Biochemist: This site on glutaredoxin mixes exposed hydrophobic side chains and loop backbone with charges of both signs. How does one small protein cover the greasy parts while satisfying the polar ones?

The target sequence is: MTDAVQQRIADIVNGNDVVLFMKGTPLFPQCGFSSRAIAILEHLGVAYDSVDVLQDQAIRQGIKAFSDWPTIPQLYVKGEFVGGSDIMMEMYEAGELQQLMADQGVAAAN

The starting minibinder, 74 residues long, is: PPPRARRRALRARRAANAPIQLAIIEIIIEEGRALGLSEREIRRIVILFNYLFNAANGMDDEEEDLEEAAEAQQ

This is the structural model for those sequences.
Amino acid sequence: MTDAVQQRIADIVNGNDVVLFMKGTPLFPQCGFSSRAIAILEHLGVAYDSVDVLQDQAIRQGIKAFSDWPTIPQLYVKGEFVGGSDIMMEMYEAGELQQLMADQGVAAAN
Amino acid sequence: PPPRARRRALRARRAANAPIQLAIIEIIIEEGRALGLSEREIRRIVILFNYLFNAANGMDDEEEDLEEAAEAQQ
Repeated sequence: MTDAVQQRIADIVNGNDVVLFMKGTPLFPQCGFSSRAIAILEHLGVAYDSVDVLQDQAIRQGIKAFSDWPTIPQLYVKGEFVGGSDIMMEMYEAGELQQLMADQGVAAAN
Repeated sequence: PPPRARRRALRARRAANAPIQLAIIEIIIEEGRALGLSEREIRRIVILFNYLFNAANGMDDEEEDLEEAAEAQQ
């Protein structure tokens, strides 16, 4: 793990309002947890970006150290780590994820 | 089964399922356009399909992530 990889991750999460680090892409997720996370974001209707960690092993390893969270996917909102697929689902069911996006002023998807 | 065997089984399921999953995605896109759905509506259907498909077929490799994280702590 190098400072360069951590800086790349910091740049990504701070340069974009909503970022999901996932396995695969929104239209072809490669893991069930990643596909559930995308389904939640799509239902929320917020603008988001995704990073396919299967295409970048340095990011895959680095994101786990960056967040101190061992699994993929990982959601970041306004530069802050929110959680993985289970946390996203729990927050969504409680209305907390919807409230977070509203409180942070996250733009609607086009 | 042992972790290595479980990971091999998951990768085999993914390889077997990927052509089927992609074929269905293509059908969804083609039929959605023929029905006059917007590209946004088609995208939402594909995303829902992928979620249901991956869940139904056990496309979960969380154990691999946990093992990678444990190794990195050395």

Structural biologist: It needs different chemistry at different points along its two helices. Every structure and binding outcome here is a computer prediction, not a measurement. Each design is built on the running best, initially the starting sequence, and compared with it.

Biochemist: What happens with leucine 22 to arginine in the binder's first helix and isoleucine 47 to tyrosine in its second?

Structural biologist: That design is a poorer predicted binder. Leu22 originally rests against the target's Phe28, and Ile47 against its Ile38, Ala39 and Glu42. The variant has no reliable bound structure, so I can only infer that charge or bulk disturbs this packing.

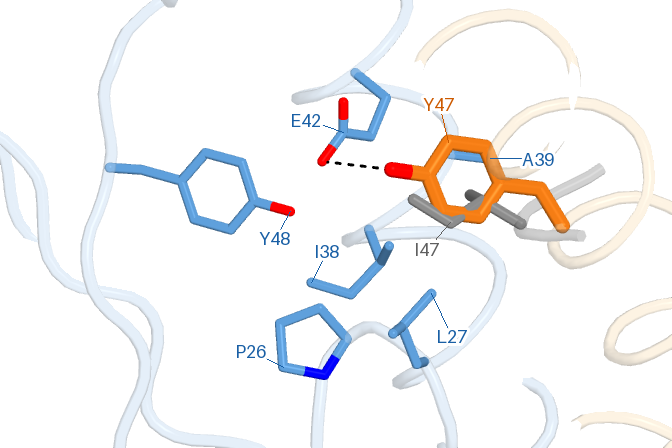
Isoleucine 47 to tyrosine, with the old side chain gray, the new one orange, and target residues including Ile38, Ala39 and Glu42 blue. Dashes in these pictures mark polar contacts in a single prediction; some don't hold up in repeat predictions, and the text doesn't count them.

Biochemist: And isoleucine 25 to methionine with glutamate 62 to histidine?

Structural biologist: The pair is predicted to be harmful. Ile25, in the first helix, only grazes the target's Leu27 and Phe28, while Glu62, in the second, lies against its Phe33 and Thr71. The new side chains cannot be placed with confidence, leaving the cause unclear.

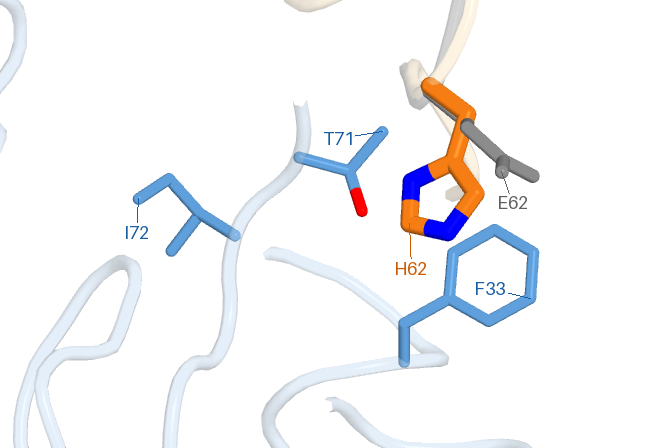
Glutamate 62 to histidine, beside target Phe33, Thr71 and Ile72.

Biochemist: What about asparagine 50 to valine and tyrosine 51 to aspartate, in the second helix?

Structural biologist: This is a far poorer predicted binder, with no dependable pose. Asn50 hydrogen-bonds to the backbone of target Leu27 and touches Pro29, and Tyr51 covers target Ser35 and Arg36. Valine's side chain cannot make that bond and aspartate lacks the ring, so either loss could matter.

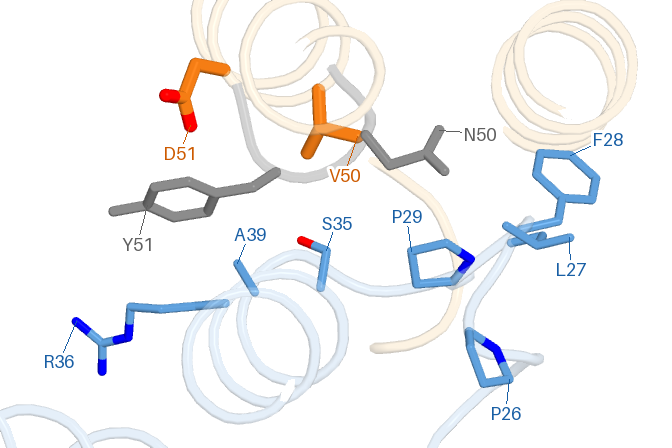
Tyrosine 51 to aspartate and asparagine 50 to valine, overlaid on the earlier pose near target Leu27, Pro29, Ser35 and Arg36.

Biochemist: Further along that helix, methionine 59 to leucine and aspartate 65 to tyrosine?

Structural biologist: They are predicted to be very harmful. Met59 shares a backbone hydrogen bond with target Gly32. Asp65 forms salt bridges with the target's Lys23, Arg60 and Lys64 and nestles against its Thr71 and Ile72. Tyrosine may be too large there, though no trustworthy structure shows it.

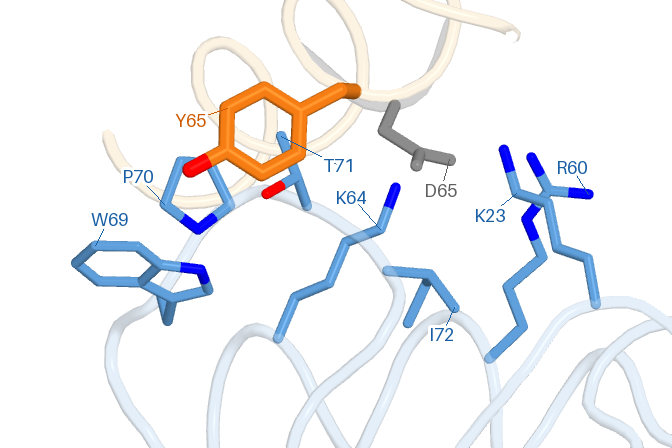
Aspartate 65 to tyrosine, overlaid on the earlier pose near target Lys23, Arg60 and Lys64.

Biochemist: How does asparagine 50 to isoleucine fare with aspartate 65 to glutamate?

Structural biologist: It gives a poorer predicted binder whose placement is uncertain. Isoleucine cannot reproduce Asn50's bond to the target loop, while glutamate keeps Asp65's charge but lengthens its reach. Either could be responsible.

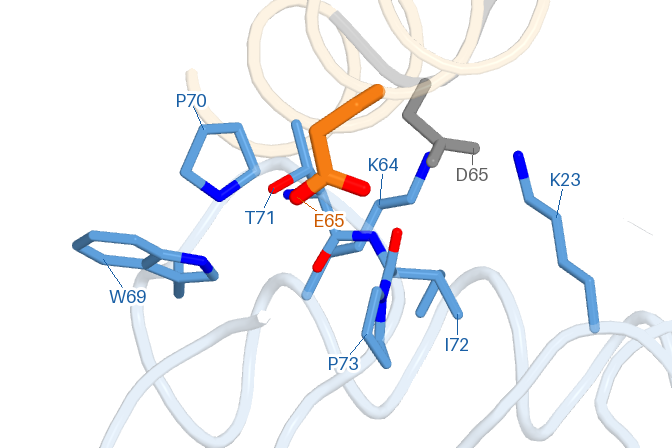
Aspartate 65 to glutamate, overlaid on the earlier pose near target Lys23, Lys64 and Ile72.

Biochemist: Aspartate 60 to glycine and aspartate 61 to proline?

Structural biologist: These replacements are predicted to be very harmful. Asp60 leans on target Phe33, and Asp61 touches target Cys31 and pairs with Lys23. No convincing complex emerges. Glycine and proline both tend to destabilize helices, so the binder may lose local shape along with that salt bridge.

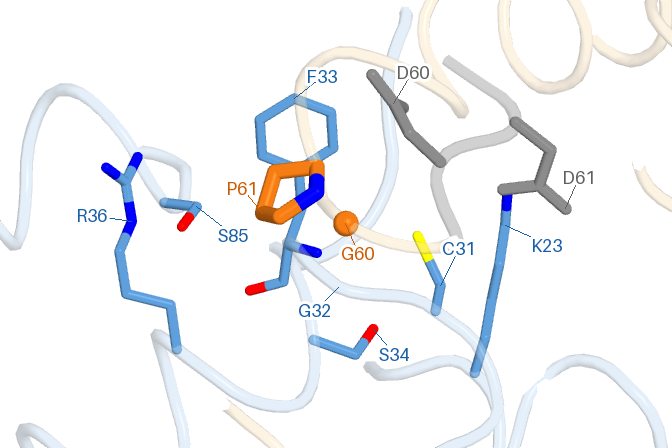
Aspartate 61 to proline and aspartate 60 to glycine, overlaid on the earlier pose near target Lys23, Cys31 and Phe33.

Biochemist: What of arginine 14 to glutamine with tyrosine 51 to lysine?

Structural biologist: The result is a far poorer predicted binder, without a reliable pose. Arg14, in the first helix, hardly reaches target Gln30. I suspect position 51 more, since lysine would replace ring packing with a positive charge beside target Arg36, but neither replacement is isolated.

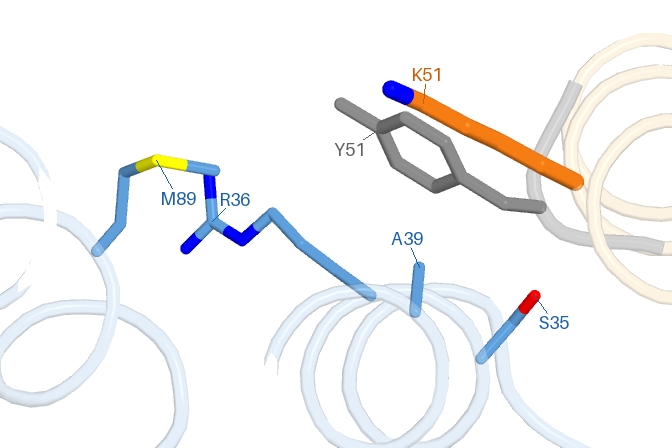
Tyrosine 51 to lysine, beside target Ser35, Arg36 and Ala39.

Biochemist: And asparagine 54 to tyrosine with glutamate 62 to arginine, both in the second helix?

Structural biologist: That is a better predicted binder and becomes the running best. Asn54 hydrogen-bonds to the target's Ser35 and Pro29 backbone. Tyr54 bonds to the backbone of target Pro29 and Gln30 and spreads over Pro29 through Gly32 and Ser35. Arg62 keeps the packing against target Phe33 and Thr71 and adds a salt bridge to Asp86. Elsewhere, binder Ile25 settles onto target Phe28, while binder Tyr51 stops packing against Ser35. Broader loop coverage, the new charge pair, or both may explain the gain.

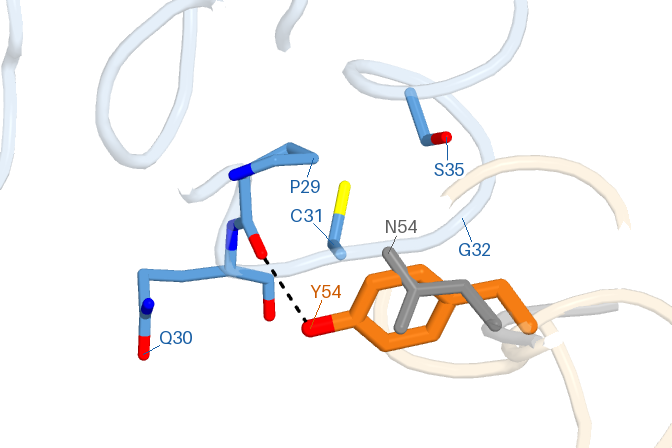
Asparagine 54 to tyrosine, beside target Pro29 through Gly32 and Ser35.

Biochemist: From there, tyrosine 54 to leucine and alanine 69 to glutamate?

Structural biologist: They are predicted to be harmless, but bring no gain and are not kept. Leucine gives up tyrosine's hydrogen bonds yet still covers target Pro29 through Gly32, suggesting that packing can suffice. Position 69, late in the second helix, touches target Pro70 either way. Binder Arg44 loses contact with target Glu42.

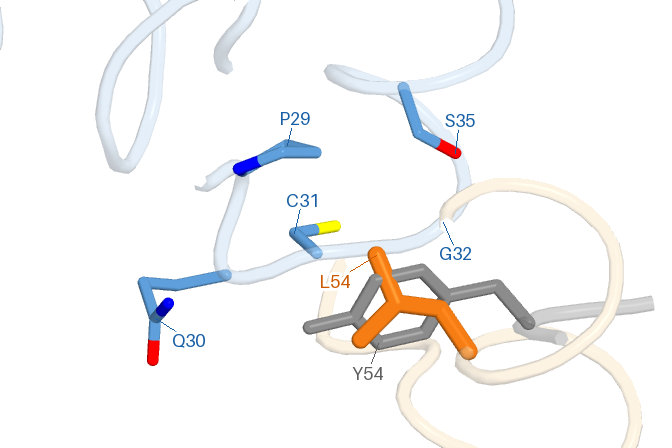
Tyrosine 54 to leucine, beside target Pro29, Gln30, Cys31 and Gly32.

Biochemist: What about methionine 59 to glutamine and aspartate 65 to histidine?

Structural biologist: Predicted binding is about the same, so the running best stays. Position 59 loses a marginal contact with target Gly32. His65 abandons aspartate's salt bridges, instead touching target Phe33 and hydrogen-bonding to Thr71. Binder Arg62 loses its bridge too, but binder Asp61 gains target Gly32 and Phe33, and binder Glu68 pairs with target Lys23, which may compensate.

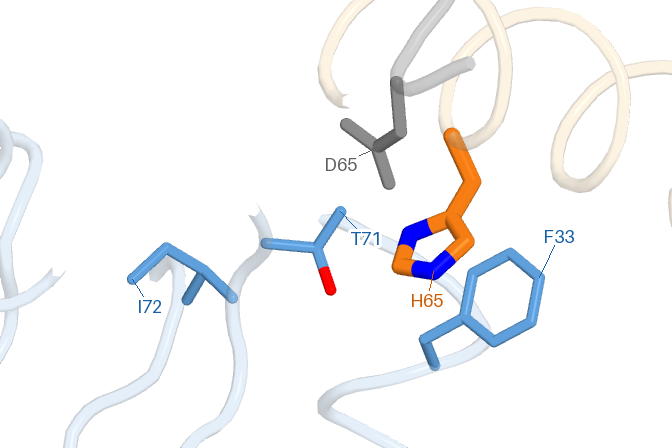
Aspartate 65 to histidine near target Phe33, Thr71 and Ile72, with the old binder overlaid on the new pose.

Biochemist: And tyrosine 54 to leucine together with aspartate 65 to histidine?

Structural biologist: The combination is predicted to be harmful. Leu54 now reaches only the target's Pro29 and Gly32, and His65 touches its Phe33 and Thr71 without a hydrogen bond. Binder Leu66 also leaves target Pro70 and Thr71. Replacements tolerated in other pairings seem to loosen the interface when combined.

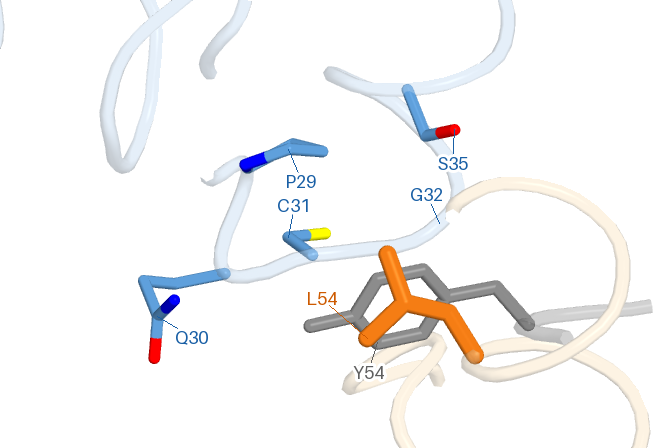
Tyrosine 54 to leucine, with target Pro29 through Gly32 and Ser35.

Biochemist: Leucine 22 to valine and aspartate 61 to glutamate?

Structural biologist: This design is a poorer predicted binder. Val22 still meets target Phe28, while Glu61 touches target Cys31 and loses aspartate's salt bridge to Lys23. Both replacements preserve chemical character, so side-chain length may matter at either position.

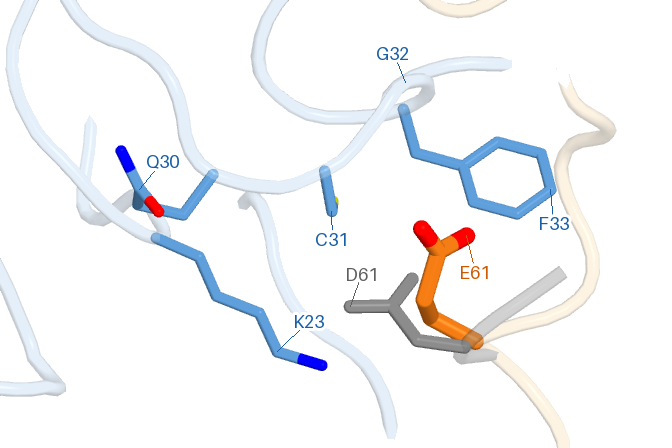
Aspartate 61 to glutamate, near target Lys23, Cys31 and Phe33.

Biochemist: How about alanine 18 to methionine with asparagine 50 to valine?

Structural biologist: Together they are predicted to be harmful. Ala18, in the first helix, skims target Phe28, and methionine finds no lasting partner. Val50 retains target Pro29 but loses the bond to Leu27's backbone. Despite some new packing elsewhere, binder Gln21 and Ile25 come off target Phe28, so that bond may help align the loop and binder.

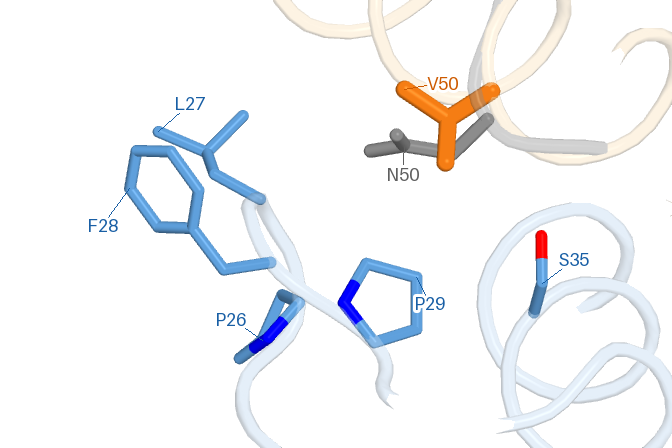
Asparagine 50 to valine, beside target Leu27, Phe28 and Pro29.

Biochemist: Leucine 22 to isoleucine with tyrosine 54 to leucine?

Structural biologist: That pair is predicted to be harmless, leaving the running best unchanged. Ile22 keeps the contact with target Phe28, and Leu54 covers target Pro29 through Gly32. Retained hydrophobic packing appears sufficient, even though binder Glu68 loses a hydrogen bond to target Gln61.

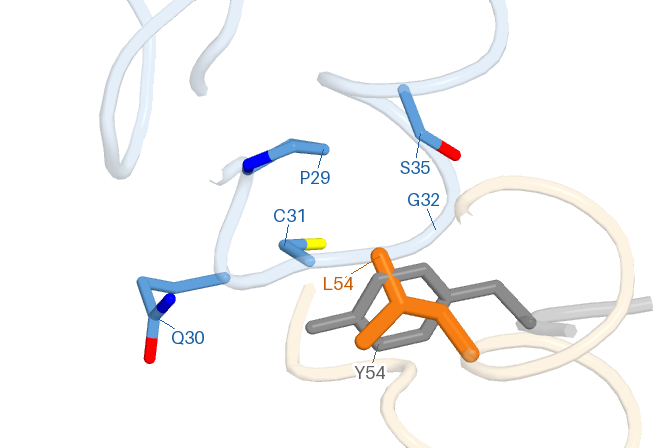
Tyrosine 54 to leucine, near target Pro29, Cys31 and Ser35.

Biochemist: What comes of isoleucine 47 to arginine and asparagine 50 to serine?

Structural biologist: A far poorer predicted binder, with no settled placement. Arginine would bring charge to the nonpolar patch at target Ile38 and Ala39, and serine may be too short for Asn50's bond to the target backbone. Their effects cannot be separated.

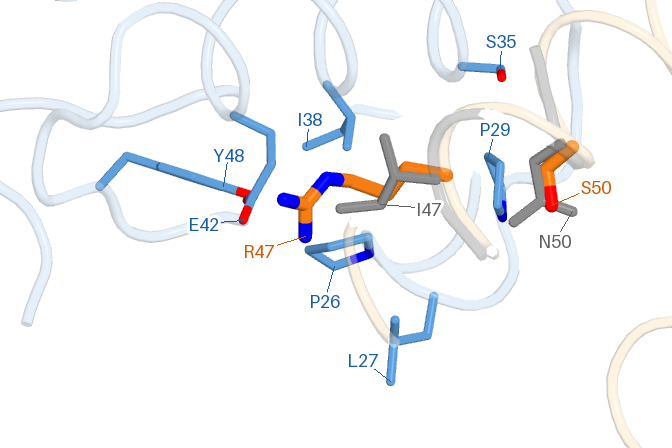
Isoleucine 47 to arginine and asparagine 50 to serine, overlaid on the earlier pose near target Leu27, Ile38 and Glu42.

Biochemist: And valine 46 to isoleucine with tyrosine 54 to leucine?

Structural biologist: These are predicted to be helpful, and both enter the running best. Position 46, in the second helix, contacts target Leu27 before and after, while Leu54 covers the target loop without tyrosine's hydrogen bonds. Since Leu54 brings no gain in its other pairings, isoleucine's extra carbon may fit Leu27 more snugly, though no design tests it alone.

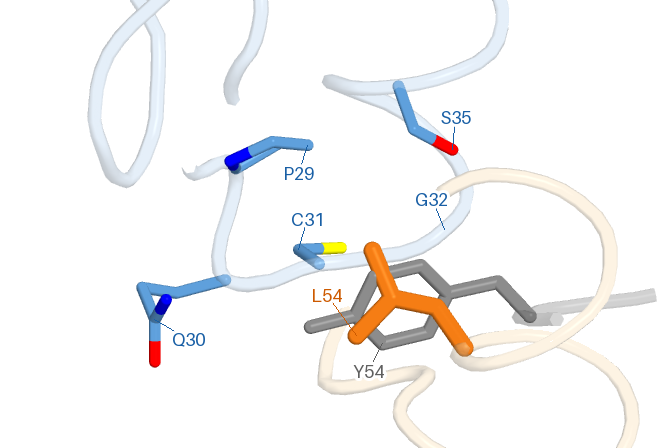
Tyrosine 54 to leucine, alongside target Pro29 through Gly32.

Biochemist: Asparagine 50 to isoleucine and aspartate 60 to methionine?

Structural biologist: They make a far poorer predicted binder. Asn50's bond to target Leu27 is again impossible, and methionine replaces an acid lying against target Phe33. The new contacts are uncertain, but the result fits a need for asparagine at position 50.

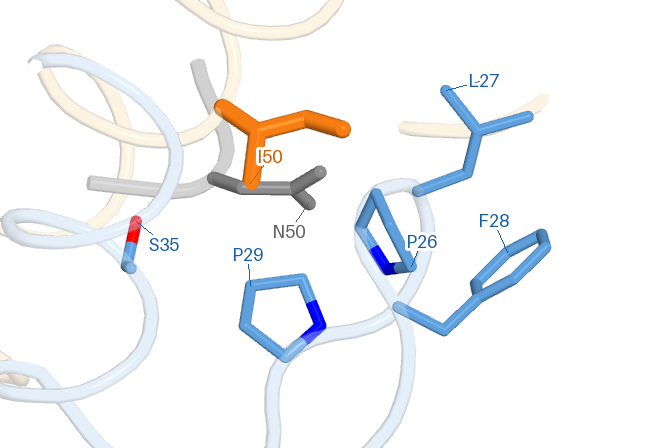
Asparagine 50 to isoleucine, near target Leu27, Phe28 and Pro29.

Biochemist: What about leucine 10 to arginine and aspartate 65 to alanine?

Structural biologist: This is a better predicted binder, and both are kept. Position 10, in the first helix, has no persistent target contact either way. Ala65 surrenders aspartate's salt bridges and merely brushes target Phe33 and Thr71. Binder Met59 and Asp60 lose contacts, while binder Asp61 trades packing against target Lys23 for Cys31, Phe33 and a bond to Gly32's backbone. A small residue may let this segment settle differently, but the contacts do not clearly explain the gain, and Arg10 could contribute.

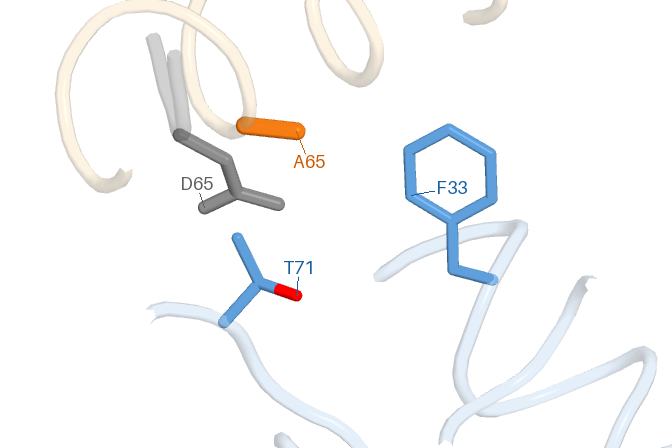
Aspartate 65 to alanine near target Phe33 and Thr71, with the old binder overlaid on the new pose.

Biochemist: Which design is best overall?

Structural biologist: That one, a far better predicted binder than the start, with a confidently modelled interface. It carries Arg10, Ile46, Leu54, Arg62 and Ala65.

Its sequence is: PPPRARRRARRARRAANAPIQLAIIEIIIEEGRALGLSEREIRRIIILFNYLFLAANGMDDREEALEEAAEAQQ

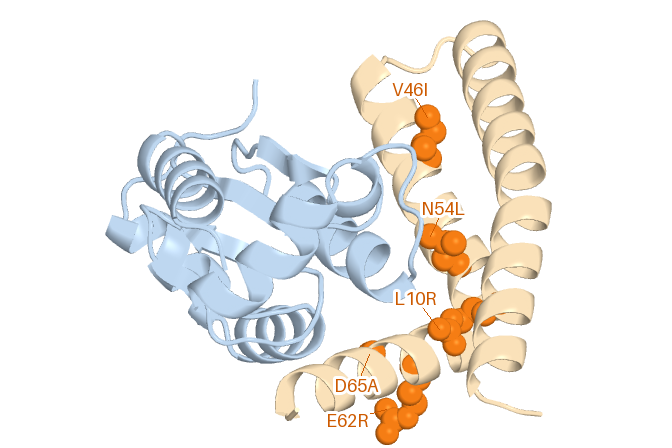
The whole final complex, with the target pale blue, the binder pale orange, and side chains that differ from the start as orange spheres.

Biochemist: So what does this target want from a binder?

Structural biologist: The predictions favor hydrophobic cover for its exposed loop: binder Gln21, Leu22 and Ile25 around target Phe28, binder Ile46 on target Leu27, and leucine or tyrosine at binder position 54 over target Pro29 through Cys31. On the adjoining target helix, Ile38 and Ala39 suit the binder's aliphatic Ile47, and Arg36 suits its aromatic Tyr51.

They also favor short polar side chains that bond to the target backbone, namely binder Asn50 and Asp61. Complementary charges flank these, with binder Arg43 meeting target Glu42, and binder Glu64 and Glu68 meeting target Lys23 and Arg60. Position 65 can be small and neutral, despite its many starting contacts.

Because the replacements come in pairs, individual blame remains tentative. Still, the predictions argue against replacing the binder's Asn50, putting charge at 51, arginine or tyrosine at 47 or tyrosine at 65, or introducing glycine and proline at 60 and 61.